# Nanobody substitutions against an isochorismatase family protein

The target is an isochorismatase family protein from Actinomycetota, possibly a single domain of it.

Target sequence: MTAGDPDDPRFPLGRGERTALVVVDMLNDYDHPDAEPLRRNAEDVVPAIARLRGVAREQDVPVIHVNDNHGLWSADRQALVDMARRGAPDHLIDPVVPDDDAPFVVKARHSIFYGSPLEYLLEREGIGRLVLTGQVTEQCILYSALDAYIRHFAVVVPRDAVAHIDDGLADAALRMMESNMRAQVTTAEDVELRPEG

Starting nanobody, numbered sequentially: QVQLQESGGGLVQAGGSLRLSCAASGTTLSDATTGWYRQAPGKEREFVATIYWNGSTYYADSVKGRFTISRDNAKNTVYLQMNSLKPEDTAVYYCAVVTLTLRGVVTLLFYWGQGTQVTVSS

Predicted starting complex, target first:
Amino acid sequence: MTAGDPDDPRFPLGRGERTALVVVDMLNDYDHPDAEPLRRNAEDVVPAIARLRGVAREQDVPVIHVNDNHGLWSADRQALVDMARRGAPDHLIDPVVPDDDAPFVVKARHSIFYGSPLEYLLEREGIGRLVLTGQVTEQCILYSALDAYIRHFAVVVPRDAVAHIDDGLADAALRMMESNMRAQVTTAEDVELRPEG
Amino acid sequence: QVQLQESGGGLVQAGGSLRLSCAASGTTLSDATTGWYRQAPGKEREFVATIYWNGSTYYADSVKGRFTISRDNAKNTVYLQMNSLKPEDTAVYYCAVVTLTLRGVVTLLFYWGQGTQVTVSS
Repeated sequence: MTAGDPDDPRFPLGRGERTALVVVDMLNDYDHPDAEPLRRNAEDVVPAIARLRGVAREQDVPVIHVNDNHGLWSADRQALVDMARRGAPDHLIDPVVPDDDAPFVVKARHSIFYGSPLEYLLEREGIGRLVLTGQVTEQCILYSALDAYIRHFAVVVPRDAVAHIDDGLADAALRMMESNMRAQVTTAEDVELRPEG
Repeated sequence: QVQLQESGGGLVQAGGSLRLSCAASGTTLSDATTGWYRQAPGKEREFVATIYWNGSTYYADSVKGRFTISRDNAKNTVYLQMNSLKPEDTAVYYCAVVTLTLRGVVTLLFYWGQGTQVTVSS
């Protein structure tokens, strides 16, 4: 598998060596048919993400937030934060509100790469390794891991920092990420945000 | 506000040389990706060359070895040196810049110049 594809003249060759912590779809009002199991699973996931953000801050690892627009066609960061706070308990939202200086990417579909500037941002910042956190394990997380793998990014998934709706599908998704997408499935405690220093 | 000003076009005999310039204001080209494109009458616009923020370059097969893209960071200007020009190189040449903004939502922004005519006579 060749790292860095020279066939697209608009982007540089090769992937960088830096890691980013990616927080996916955590600004959520939990106002949808499948919300209850997701909200319940998020109870333990939100603190794990908050701990990882703390480690990232200490180690100068970039944190990138990617969030679905939730039908807010001209959404900005504050509009999505306000939506989440109106619909969800503060303890599920406040620990995952982006810092003012954190990159914030809006998406409209499943993958963090689809129709978004994320790949260009990652290239510009020299990032080649993604620690994926957030929700939903068997949906956006799974689809984003595939897109990252296709694009030659290394993928790490702390299983206790991703939230799911369906236990069986989530377990299958984690196995697929590991076996088919070469993801490292680990825990928030064990993940190394700077494996080479 | 980003503005791009192309210059350096003109009439030249086959085998000759021209140097196109793309001067930018409102953005820093060392933080951006800059490309040259061209459009001949009756044809679709085609890629010519790109220089990335990190200085790496990429060329269309039709111009490799004859054209060189470069950047002068102090002047915030990208150049296209065109050597061994052929009548097939006749076109309007456009500078294009891709920038990334982090204010609010991360956004890719695309800017185009107005173009400069290059005419290569046989």

All structures and outcomes here come from computation rather than measurement, and real binding may differ.

## 1. V106N and L108F

Binder Val106 sits against target residues 103–105, Pro117 and Leu121, with a backbone hydrogen bond to Phe104. Binder Leu108, also in CDR3, touches Pro117 and Tyr120. What do V106N and L108F do?

Prediction: Binding weakens greatly, and no reliable pose emerges. Polar asparagine may suit this greasy patch poorly, or phenylalanine may crowd it.

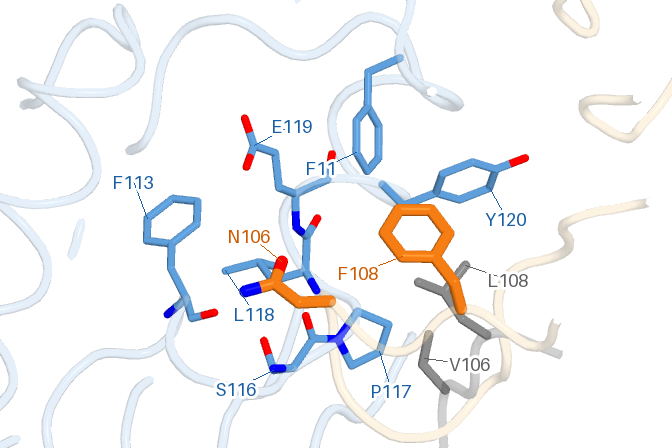
V106N and L108F overlaid on the earlier pose near target Pro117 and Tyr120, with old side chains gray, new ones orange and target residues blue. In every panel, a dashed line is a polar contact in that particular model; a bond that most other predictions lack is treated as absent in the text.

## 2. T33I, Y52I and W53F

Binder Thr33 hydrogen-bonds to target Tyr120. In CDR2, Tyr52 lies along target residues 9–12, making backbone hydrogen bonds, while Trp53 touches Pro12, Tyr120, Glu123 and Arg124. How do T33I, Y52I and W53F fare?

Prediction: The set is harmless but no better, so the starting design stays. In a shifted pose, Ile33 meets Tyr120, Ile52 keeps Pro12, and Phe53 keeps Tyr120, Glu123 and Arg124. The lost hydrogen bonds seem dispensable or compensated.

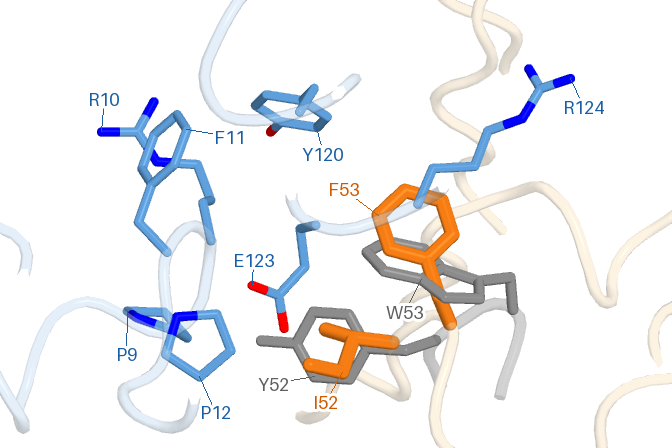
W53F and Y52I near target Pro12, Tyr120 and Arg124.

## 3. D31N, S56Q and L100G

Binder Asp31 grazes target Arg124, Ser56 grazes Pro12, and Leu100 nestles against Tyr120, Leu121 and Arg124. What follows from D31N, S56Q and L100G?

Prediction: The variant falls far behind, with no dependable pose. L100G is the likeliest cause, since glycine removes a hydrophobic contact and loosens CDR3.

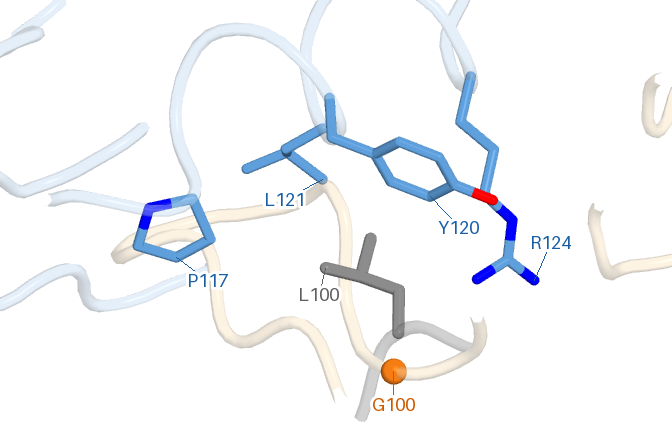
L100G overlaid on the earlier pose near target Tyr120, Leu121 and Arg124.

## 4. Y52S and L108H

Binder Tyr52 covers the target's Pro9–Pro12 loop, and Leu108 rests on Pro117 and Tyr120. What happens with Y52S and L108H?

Prediction: The pair is very harmful, leaving the pose uncertain. Both substitutions give up nonpolar surface that probably helps seat the binder.

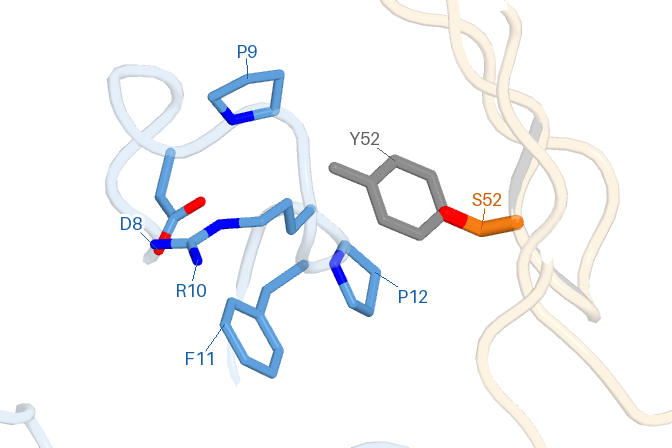
Y52S overlaid on the earlier pose beside target residues 8–12.

## 5. L100I and L108I

Binder Leu100 and Leu108 both touch target Tyr120, with Leu100 also reaching Leu121 and Arg124, and Leu108 reaching Pro117. How do L100I and L108I compare?

Prediction: They come out behind, without a reliable pose. Isoleucine is similarly hydrophobic but branches nearer the backbone, so shape seems to matter at one or both sites.

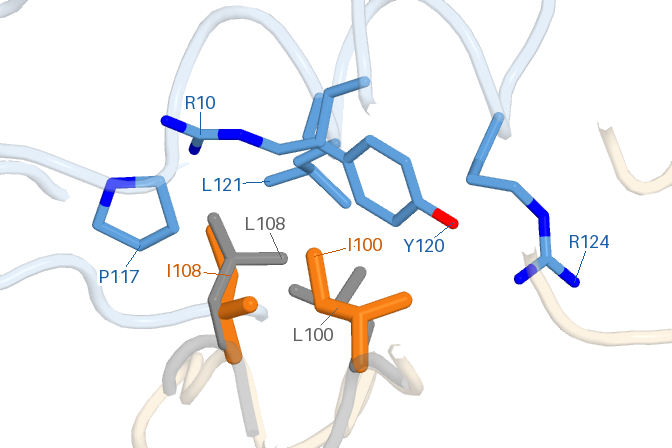
L100I and L108I near target Pro117, Tyr120 and Leu121.

## 6. Y52V and N54R

Binder Tyr52 hydrogen-bonds to the backbone of target residues 9–11, while Asn54 only brushes Pro12. What do Y52V and N54R bring?

Prediction: Binding strengthens greatly, and this becomes the best design so far. The pose shifts, placing Val52 against target Glu123 and Arg54 against Arg124 and Gly126. Binder Asp31 gains a salt bridge to Arg124, and framework Tyr37 engages Pro9 and the Arg10 backbone, although Thr33 loses its hydrogen bond and Trp53 its packing against Glu123. The smaller valine and longer arginine may together allow a better seating.

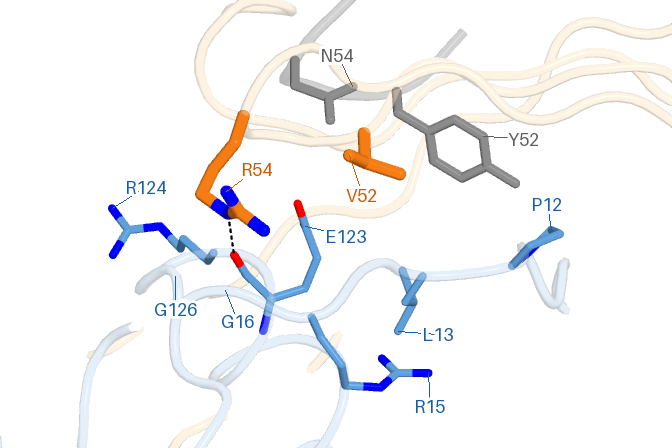
Y52V and N54R near target Glu123, Arg124 and Gly126.

## 7. W53E, V106Y and F110A

Binder Trp53 now leans on target Tyr120 and Arg124, Val106 on residues 103–105 and Pro117, and Phe110 on Asp8 and Pro9. What comes of W53E, V106Y and F110A?

Prediction: The variant lands far behind the best design so far, with no trustworthy pose. Two aromatic side chains disappear, and tyrosine may overfill valine's site.

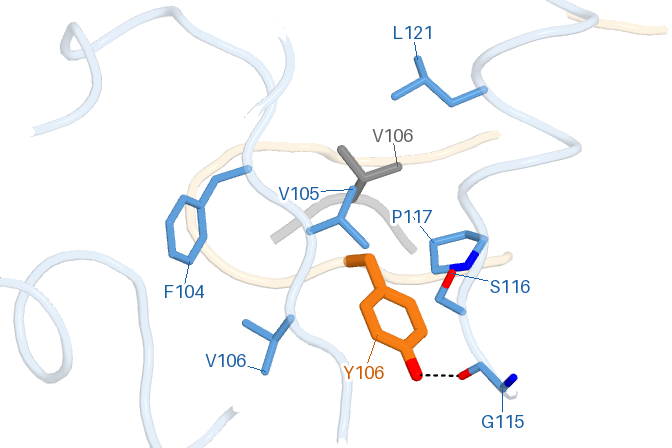
V106Y near target Phe104, Val105 and Pro117.

## 8. V52M and G104Q

Binder Val52 contacts target Glu123, while Gly104 skims target Arg77 and Phe104. What is the effect of V52M and G104Q?

Prediction: Binding weakens sharply. Met52 still meets Glu123 and Gln104 makes only glancing contacts, but the pose moves. The Asp31 salt bridge is lost, as is packing of binder Thr33 on Phe11 and Tyr37 on Pro9. Added bulk may displace the binder.

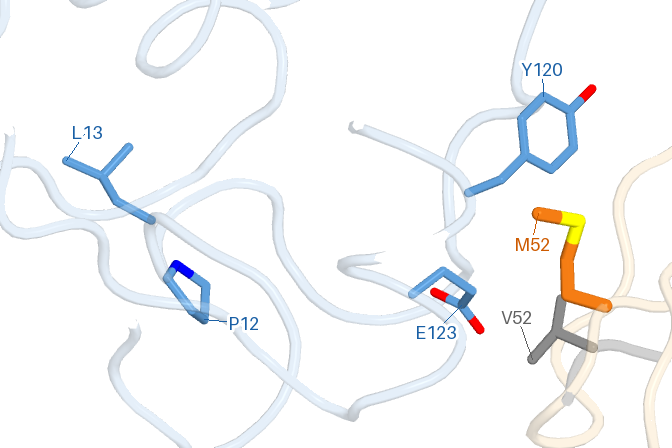
V52M near target Leu13, Tyr120 and Glu123.

## 9. V52A and Y58N

Binder Val52 touches target Glu123, and Tyr58 lies over Pro12, Leu13 and Gly14, hydrogen-bonding to the Gly14 backbone. Where do V52A and Y58N lead?

Prediction: The pair is harmful. Ala52 hardly reaches Glu123, and Asn58 makes no lasting contact. Binder Trp53 regains packing on Glu123, but framework contacts with target Pro6, Arg10 and Phe11 are lost. The new side chains are probably too short.

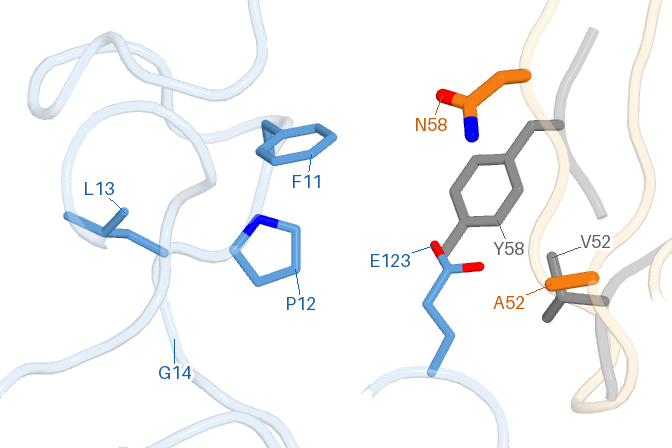
Y58N and V52A near target Pro12, Gly14 and Glu123.

## 10. R54S, Y58H and V106I

Binder Arg54 meets target Arg124 and Gly126, Tyr58 covers residues 12–14, and Val106 adjoins the Phe104 strand. How do R54S, Y58H and V106I perform?

Prediction: They come out far behind, and the pose is unresolved. Shorter CDR2 side chains may lose their reach, or isoleucine may crowd the strand.

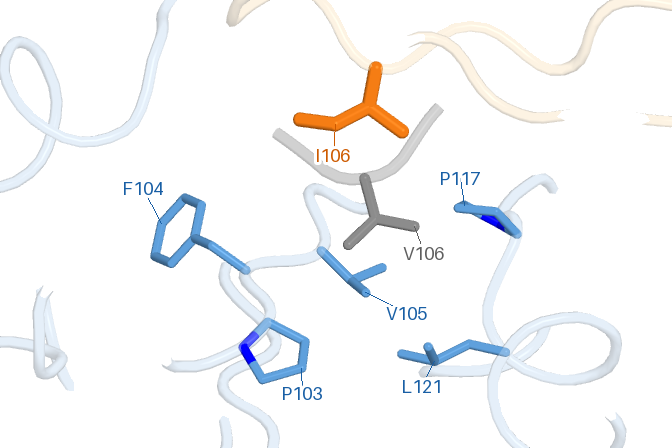
V106I overlaid on the earlier pose near target Phe104, Val105 and Pro117.

## 11. V98S and L100M

In CDR3, binder Val98 touches target Pro9, Phe11 and Tyr120, while Leu100 touches Leu121 and Arg124. What do V98S and L100M change?

Prediction: Binding is much weaker, with no convincing pose. Serine puts a small polar group beside aromatic rings, and flexible methionine may fit less snugly than leucine.

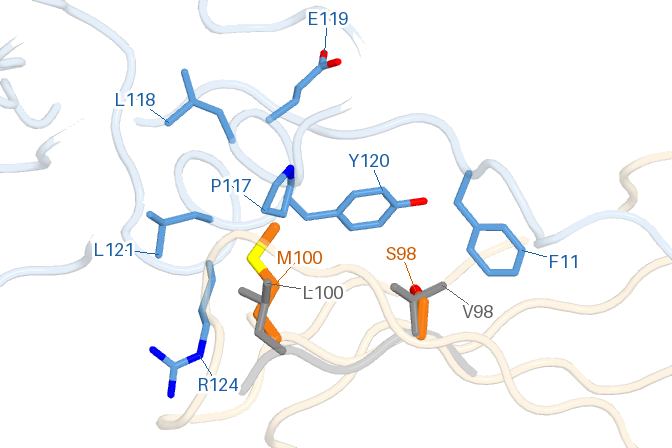
L100M and V98S overlaid on the earlier pose near target Phe11, Tyr120 and Leu121.

## 12. D31N, W53F and V105I

Binder Asp31 forms a salt bridge with target Arg124, and Trp53 rests on Tyr120 and Arg124. Binder Val105 touches the target's Asp76, Phe104 and Val106. What results from D31N, W53F and V105I?

Prediction: The set is helpful and gives the new best design so far. Asn31 has no persistent contact, and binder Arg45 leaves Pro6. Phe53 keeps its backbone hydrogen bond to Glu123 and adds packing there, while Ile105 keeps valine's partners. A closer fit at 53 or 105 may outweigh the lost salt bridge.

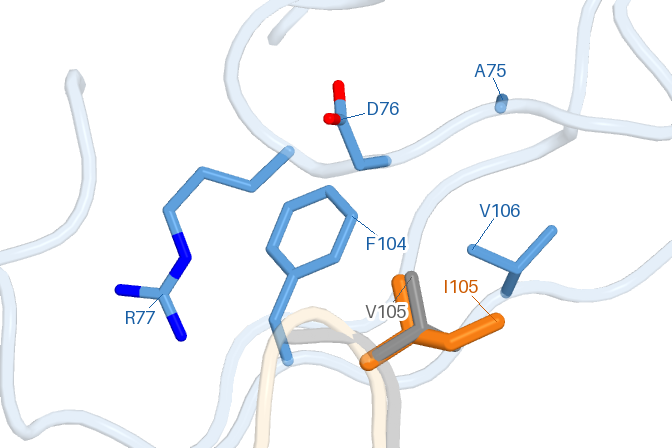
V105I near target Asp76, Phe104 and Val106.

## 13. Y58L and G104F

Binder Tyr58 lies on target Pro12 and Leu13 and hydrogen-bonds to the Gly14 backbone, while Gly104 grazes target Arg77 and Phe104. How do Y58L and G104F turn out?

Prediction: They are very harmful, and no firm pose emerges. Leucine cannot make tyrosine's side-chain hydrogen bond, and the CDR3 turn may need glycine's compactness.

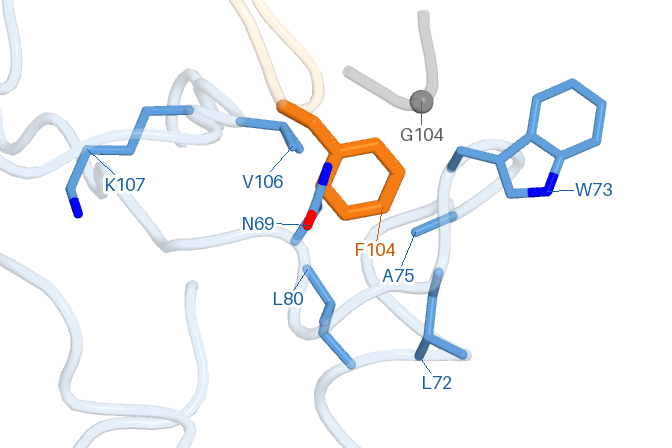
G104F overlaid on the earlier pose near target Leu72, Trp73 and Ala75.

## 14. T33G and V98F

Binder Thr33 and Val98 both press against target Phe11 and Tyr120. What happens with T33G and V98F?

Prediction: The pair comes out ahead and is carried forward. Gly33 makes no stable contact, while Phe98 meets both target rings. Binder Phe110 leaves Asp8 and joins them, although Thr50 loses Pro12 and Ala96 loses Pro9. Glycine plausibly makes room for an aromatic cluster.

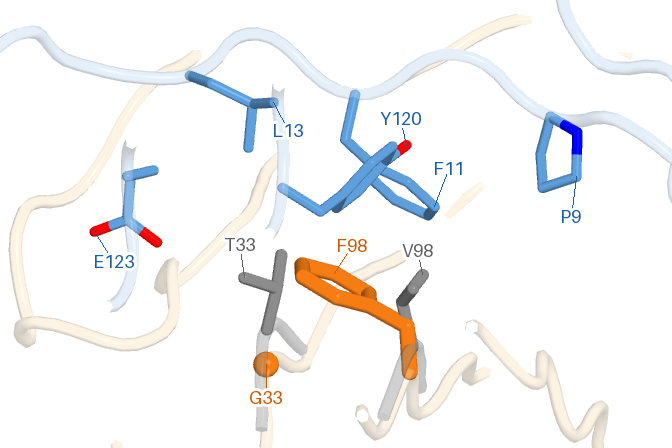
V98F and T33G near target Phe11 and Tyr120.

## 15. F53W, R54S and I105V

Binder Phe53 and Arg54 both touch target Glu123 and Arg124 and hydrogen-bond to Glu123 through their backbones. Binder Ile105 contacts target Asp76, Phe104 and Val106. What do F53W, R54S and I105V do?

Prediction: Binding drops steeply, with the pose left uncertain. Trp53 and Val105 were tolerated in earlier designs, which points tentatively to the loss of arginine.

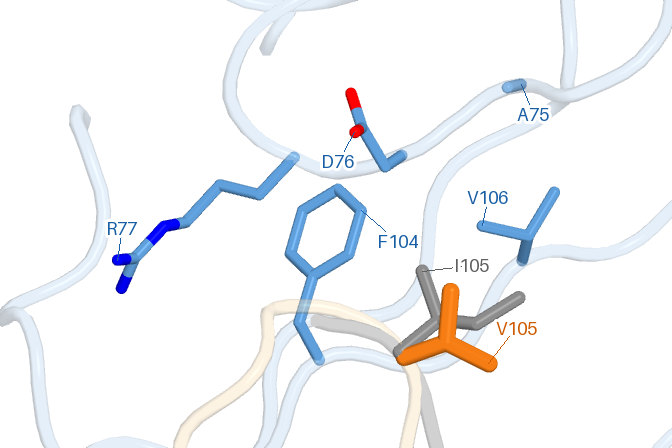
I105V near target Asp76, Phe104 and Val106.

## 16. R54L, L100K and G104T

Binder Arg54 touches target Glu123, Arg124 and Gly126, and Leu100 touches Tyr120, Leu121 and Arg124. Gly104 now makes a backbone hydrogen bond to target Arg77. How do R54L, L100K and G104T fare?

Prediction: The variant finishes far behind, lacking a reliable pose. Lysine brings positive charge to a hydrophobic patch beside Arg124, threonine may strain the turn, and leucine lacks arginine's reach.

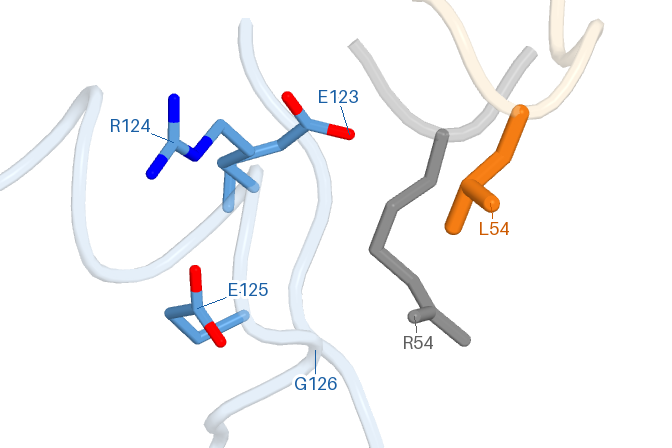
R54L overlaid on the earlier pose beside target residues 123–126.

## What the predictions favor

The best design overall, from trial 14, carries D31N, T33G, Y52V, W53F, N54R, V98F and V105I. It is predicted to bind far better than the start, with a confidently modelled interface.

Final sequence: QVQLQESGGGLVQAGGSLRLSCAASGTTLSNAGTGWYRQAPGKEREFVATIVFRGSTYYADSVKGRFTISRDNAKNTVYLQMNSLKPEDTAVYYCAVFTLTLRGIVTLLFYWGQGTQVTVSS

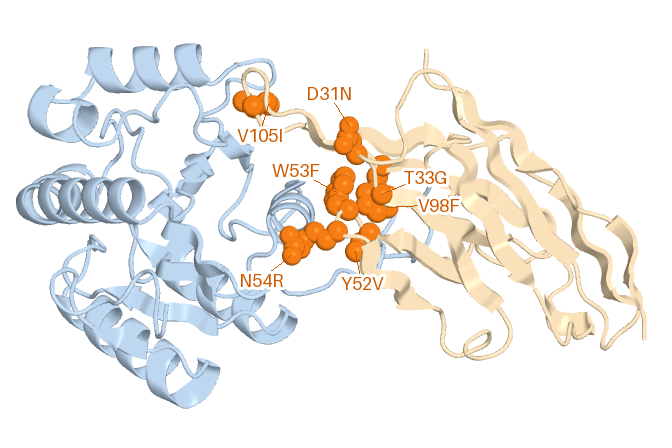
The final complex, with the target pale blue, the binder pale orange and side chains that differ from the start as orange spheres.

Because substitutions always came in groups, preferences at single positions are inferences. The predictions favor a hydrophobic CDR3. Binder Phe98 and Phe110 meet target Phe11 and Tyr120, with Gly33 apparently leaving room, and leucines at 100 and 108 cover the Pro117–Arg124 helix. Binder Ile105 and Val106 lie along the target's Phe104 strand, next to binder Gly104, whose backbone reaches Arg77.

In CDR2, they favor compact Val52, aromatic Phe53 and long Arg54 around target Glu123 and Arg124. Binder Tyr58 and framework Tyr37, Phe47 and Trp112 hold the target's N-terminal loop through ring packing and hydrogen bonds to its backbone. The salt bridge from binder position 31 appears dispensable.

The changes to avoid, on these predictions, are polar side chains in the hydrophobic CDR3 sites, any side chain at binder 104, and shorter ones at 54 or 58. Even conservative replacements at binder 100, 106 and 108 appear only in variants that come out behind.